# Mutational analysis of a nanobody against a clostridial RNA 2',3'-cyclic phosphodiesterase

The starting design is a 115-residue nanobody (VHH) that sits across a helical segment and the neighbouring strands of its target, an RNA 2',3'-cyclic phosphodiesterase from Clostridia. Every structure and every effect on binding described here is computed, not measured.

Target sequence: MRLFIGIKTGCEDYLAELQRRLSELGRGRLTERDNLHITLKFLGEVPPHRVKEICGAMAGVSGRPMSLKCLGVHVFNSKGIISCGVGGDTAALRALAAKLEAALETIGFPKENRPFRAHITLARDFRPNPGADVESIPFSGKAFSVKEMILFESAHVGGRLAYLPLYTQQLR

Starting nanobody sequence: QVQLQESGGGLVQPGGSLRLSCAASGSVSSFILIGWYRQPPGKQREWVATILQTGILLYADSVKGRFAISRDNAKNTVYLQMNDLKPEDTAVYYCNALKGSGFSWGQGTQVTVSS

Numbering runs sequentially along each chain and follows no antibody scheme. All mutations are in the binder.

In CDR1, binder I32 rests against target C55 and Y167, and L33 against target K52 and C55. In CDR2, L52, T54 and I56 gather around target L166, while L58 meets target M1 and V51. In CDR3, L98 covers target C55 and G56, and N96 and F103 engage target K52. The framework also contributes: Y37 hydrogen-bonds to target K52, and W47 lies against target P48 and H49. Each round modifies the template, meaning the best design so far.

## Round 1: G100R and S101E

Both CDR3 residues are peripheral: G100 grazes target A59, and S101 grazes target G56, A59 and G60. According to the prediction, G100R with S101E makes the binder worse at holding the target.

R100 hydrogen-bonds to the backbone of target Q170 but lies near target R172, and E101 makes no stable contact. Repulsion between the arginines may outweigh the new bond, although the glutamate could also contribute. The starting design remains the template.

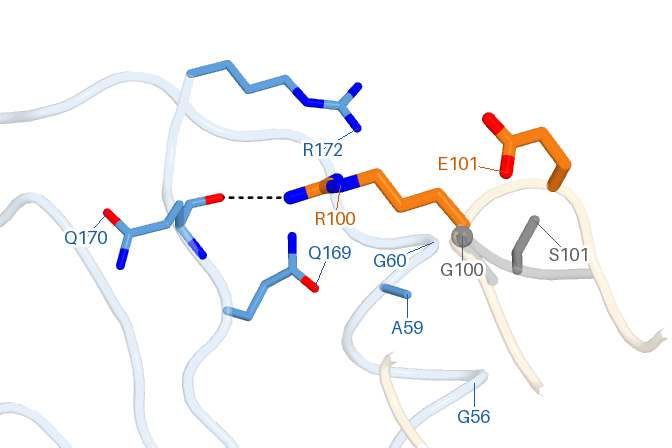
G100R and S101E near target G56, A59, G60, Q170 and R172, with old side chains in gray, new ones in orange and target residues in blue. Dashes in these pictures mark polar contacts in a single prediction; the text counts only contacts that most of the models share.

## Round 2: T54I

Binder T54 hydrogen-bonds to the backbone of target L166. When T54I is introduced into the template, predicted binding declines sharply.

The variant cannot be placed reliably on the target. Isoleucine retains threonine's branching but lacks its hydroxyl, which suggests that the bond to the target strand is an important anchor. T54 stays.

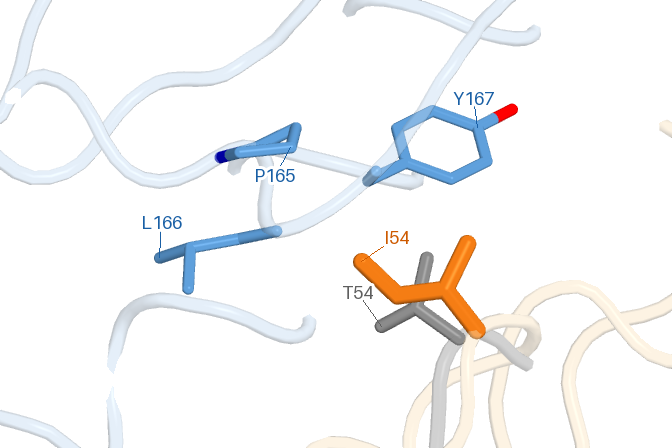
T54I beside target P165, L166 and Y167.

## Round 3: L33E and S101I

Binder L33 lies against target K52 and C55, while S101 only brushes the helix. The computed verdict on L33E with S101I is a severely impaired binder.

No dependable binding mode emerges. Although glutamate might seem a natural partner for target K52, it probably sacrifices nonpolar packing against the lysine's carbon chain and the cysteine. The effect of S101I cannot be separated, and neither mutation is kept.

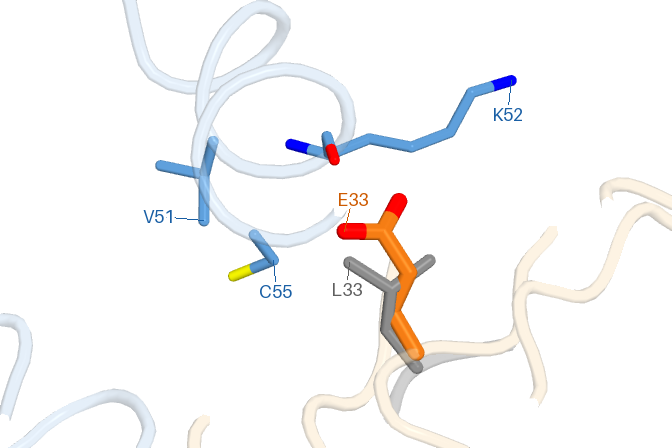
L33E near target V51, K52 and C55, with the variant superimposed on the template's pose.

## Round 4: S101D

Here S101, in light contact with target G56, A59 and G60, changes alone. Should S101D be adopted, the target is expected to be held far more weakly.

The variant's position is uncertain. This glycine and alanine surface offers no countercharge, so stripping water from an aspartate may be costly, although the serine's faint contacts hardly explain so large a loss. The template is unchanged.

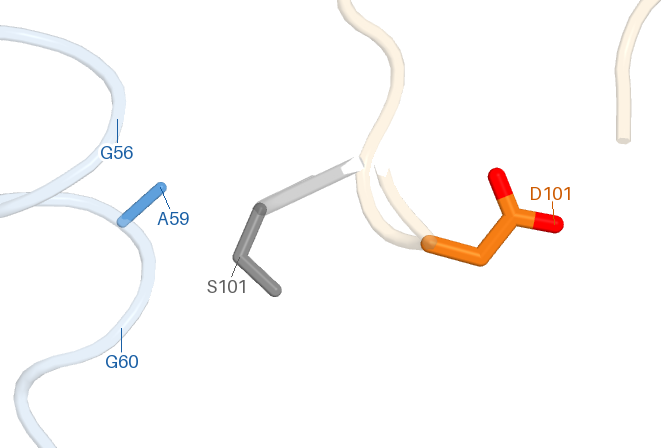
S101D near target G56, A59 and G60, with the variant overlaid on the template's pose.

## Round 5: T54Y and F103Y

Tyrosines replace T54, bonded to the backbone of target L166, and F103, which leans on target K52. The variant's affinity is estimated to be much lower than that of the template.

Y54 contacts target L166, Y167 and T168 and hydrogen-bonds to the last, whose backbone also bonds to binder Q53. Y103 stays against target K52 and adds a bond to its backbone. These gains do not explain the result. Loss of the original threonine bond may, as in round 2, but F103Y is not tested alone. Both mutations are dropped.

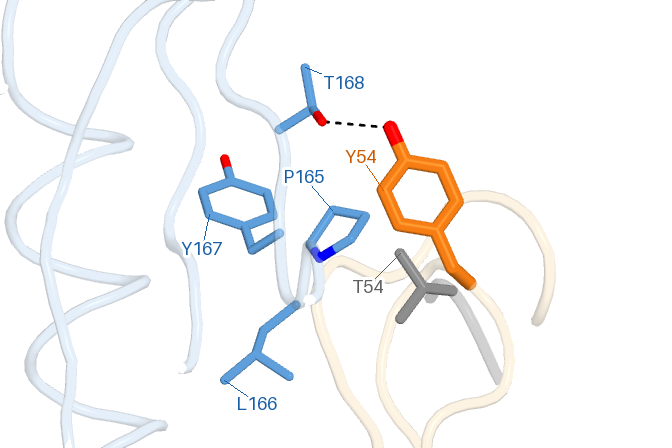
T54Y alongside target P165, L166, Y167 and T168.

## Round 6: L58R

Binder L58 touches the nonpolar side chains of target M1 and V51. Predicted affinity after L58R is greatly reduced.

The complex has no trustworthy geometry. A long, charged side chain is probably a poor substitute for leucine on this hydrophobic patch, and L58 is retained.

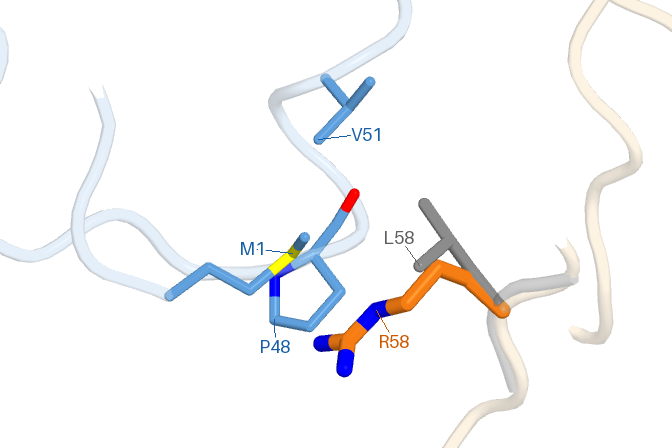
L58R near target M1, P48 and V51, with the variant placed in the template's pose.

## Round 7: I32Y

Binder I32 bridges target C55 in the helix and Y167 in the strand. According to the prediction, I32Y makes the binder much worse at holding the target.

The new contacts cannot be assigned with confidence. The junction of helix and strand may accommodate a compact aliphatic group but not a long, rigid ring with a polar tip. The mutation is discarded.

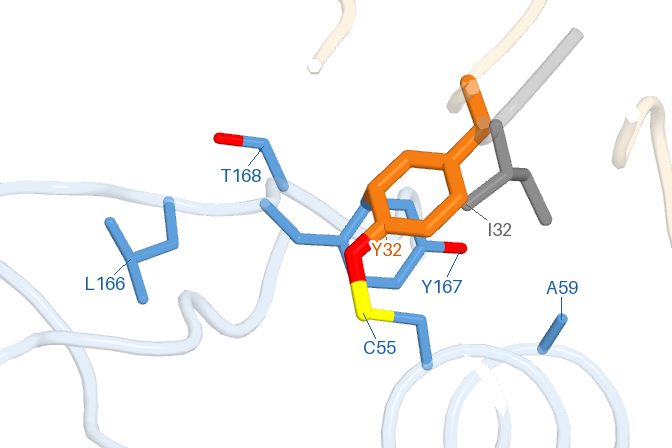
I32Y among target C55, A59, L166, Y167 and T168.

## Round 8: Q53Y and L58D

Binder Q53 has no persistent partner, whereas L58 covers target M1 and V51. When Q53Y and L58D enter the template, modelled binding declines.

The nanobody adopts a different pose, in which Y53 hydrogen-bonds to target E153, and D58 touches target P48 and bonds to target H49. These interactions may not compensate for the leucine's hydrophobic contacts, consistent with round 6, though neither mutation is isolated. Neither is carried forward.

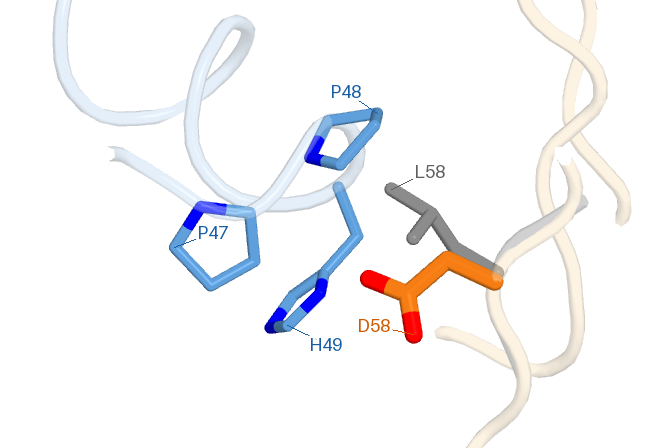
L58D near target P47, P48 and H49, with the template superimposed on the new pose.

## Round 9: T54W and S101T

These mutations replace T54, the partner of the target L166 backbone, and S101, which skims the helix. The predicted verdict is a strongly impaired binder.

No reliable pose is found. Tryptophan adds bulk and removes the short hydroxyl-bearing side chain, so loss of the backbone bond is again a plausible cause. The contribution of S101T is unknown, and the template stands.

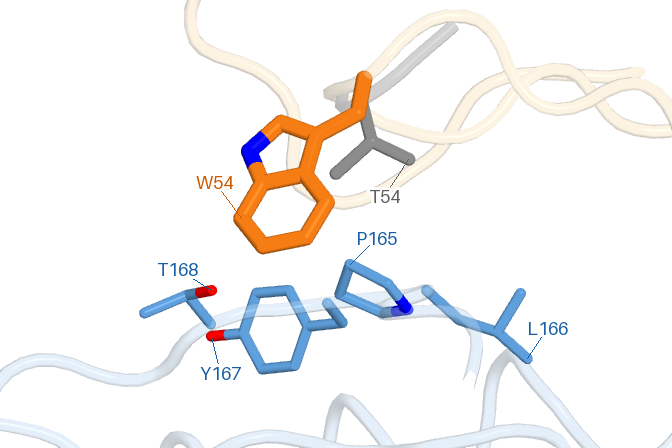
T54W next to target P165, L166, Y167 and T168.

## Round 10: V28I and S101P

V28 in CDR1 has no stable target contact, and S101 lightly touches target G56, A59 and G60. With V28I and S101P adopted, the target is predicted to be held more tightly.

I28 likewise has no stable contact, and P101 grazes the same residues as the serine, so the contacts do not explain the gain. Proline may stiffen CDR3 without adding charge, or isoleucine may improve packing within CDR1. Both mutations pass into the new template.

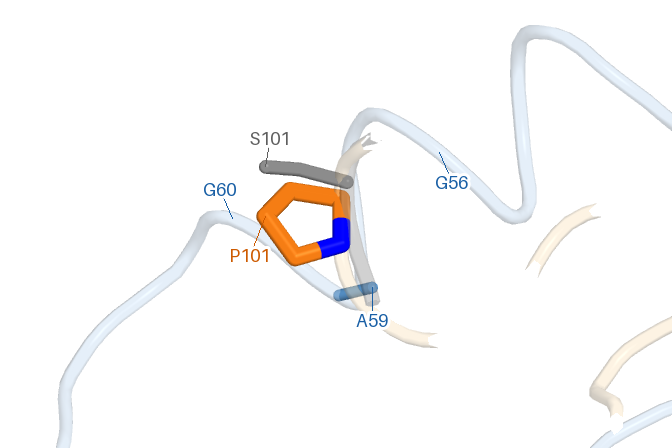
S101P beside target G56, A59 and G60.

## Round 11: I56V

Binder I56 rests on target L166, and valine shortens it by one carbon. The I56V variant's affinity is estimated to be higher than that of the template.

V56 still contacts target L166. The smaller branched side chain may preserve hydrophobic contact while letting CDR2 settle more comfortably against the strand. I56V joins V28I and S101P in the template.

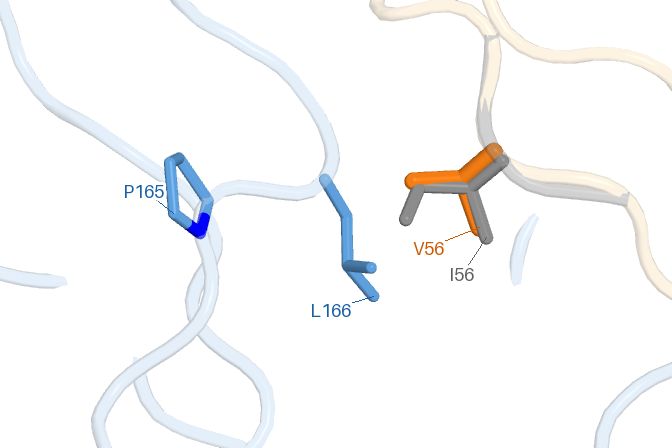
I56V with target P165 and L166.

## Round 12: L52F

In the current template, binder L52 contacts target V51 and L166. Computed affinity after L52F is reduced.

F52 keeps both partners, but its neighbours adjust: binder T54 gains contact with target P165, and binder L58 loses contact with target V51. The larger ring may crowd L58 away from its patch. Leucine is retained.

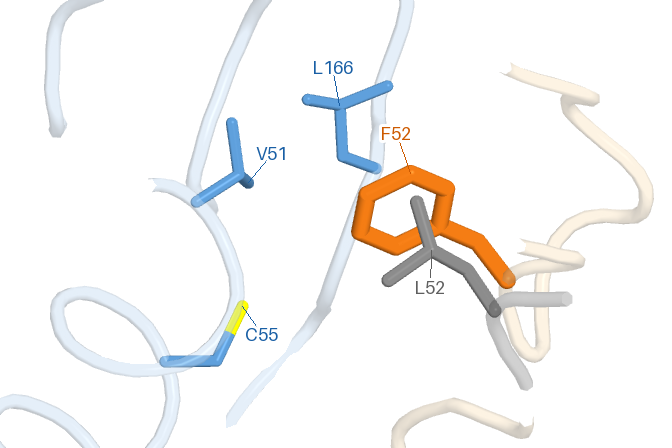
L52F near target V51, C55 and L166.

## Round 13: V56T and L58N

Binder V56 lies on target L166, and L58 on target M1 and V51. The prediction is that V56T with L58N leaves the binder far worse at holding the target.

The variant has no well-defined placement. Both substitutions roughly conserve size while adding polarity, which points to a need for hydrophobic character on this face of CDR2. Their individual costs are unresolved, and both are set aside.

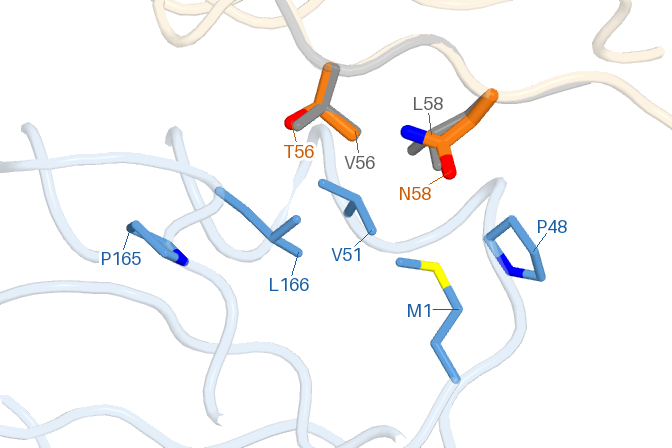
L58N and V56T near target M1, P48, V51, P165 and L166, with the variant overlaid on the template's pose.

## Round 14: L33W and V56L

Binder L33 sits against target K52 and C55, and V56 against target L166. When L33W and V56L are introduced, predicted binding falls steeply.

The modelled arrangement is too uncertain to yield contacts. Both residues remain hydrophobic, so shape is the likelier problem: tryptophan may crowd the helix, and leucine may fit the strand less well than valine. Neither is adopted.

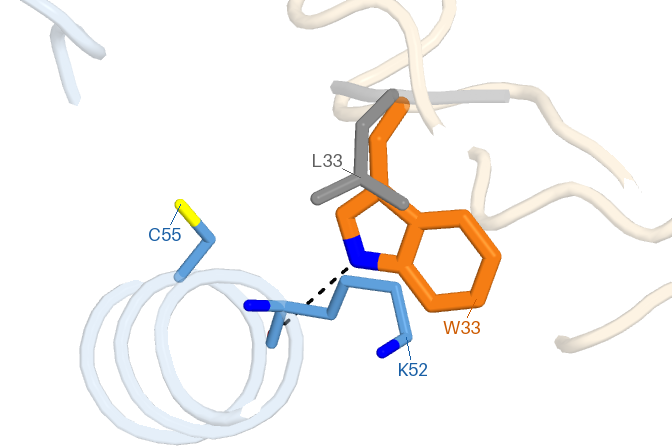
L33W beside target K52 and C55.

## Round 15: I34V and G102R

Neither I34 in CDR1 nor G102 in CDR3 makes lasting contact with the target. The computed verdict on I34V with G102R is an improved binder.

V34 and R102 also lack stable target contacts, so the interface offers no direct explanation. Altered internal packing, loop conformation or overall charge could be responsible. Both mutations are carried forward.

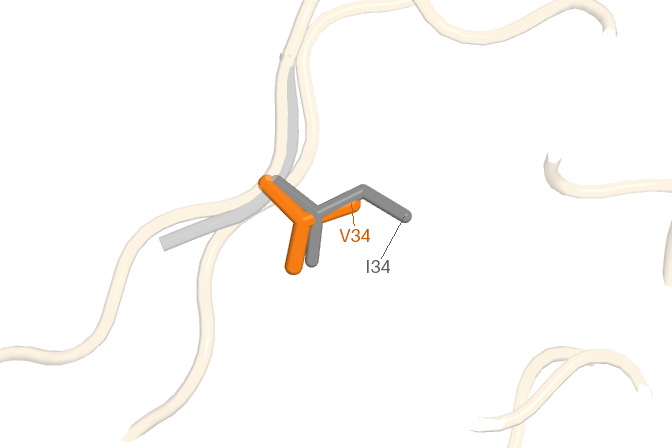
I34V, with no target residue close enough to be drawn.

## Final design and interface preferences

The best design combines V28I, I34V, I56V, S101P and G102R. It is predicted to bind far better than the starting design, and its interface is modelled with confidence.

Final nanobody sequence: QVQLQESGGGLVQPGGSLRLSCAASGSISSFILVGWYRQPPGKQREWVATILQTGVLLYADSVKGRFAISRDNAKNTVYLQMNDLKPEDTAVYYCNALKGPRFSWGQGTQVTVSS

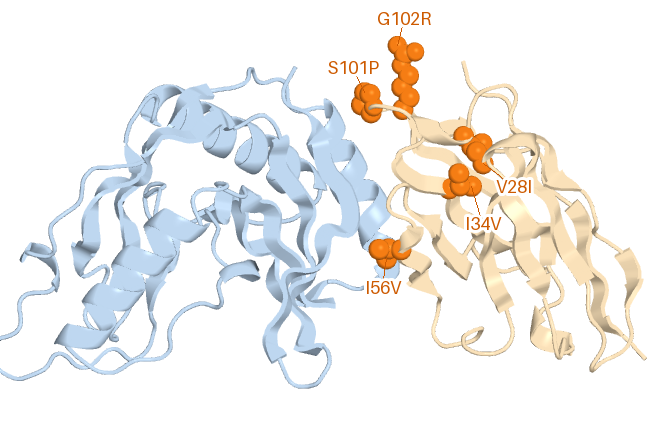
The final complex, with the target in pale blue, the binder in pale orange and side chains that differ from the start as orange spheres.

The predictions favor a largely hydrophobic interface with a few precisely placed hydrogen bonds. Along the target helix, binder I32, L33 and L98 supply aliphatic side chains around target C55, and P101 now rests on target A59. Aromatic W47 covers target P48 and H49, while Y37 and F103 lie against target K52, with Y37 also forming a hydrogen bond. In CDR2, the preferred arrangement is threonine at 54 to bond with the backbone of target L166, valine at 56 against that same residue, and leucines at 52 and 58 against target V51.

The predictions disfavor replacing binder T54, placing aromatic bulk at 32 or 52, and introducing arginine at 58 or aspartate at 101. Paired mutations also caution against charge or bulk at 33 and polar residues at 56 and 58. Additional hydrogen bonds do not by themselves raise predicted affinity. The favored designs preserve the central contacts, trim position 56, and otherwise change residues at or beyond the edge of the interface.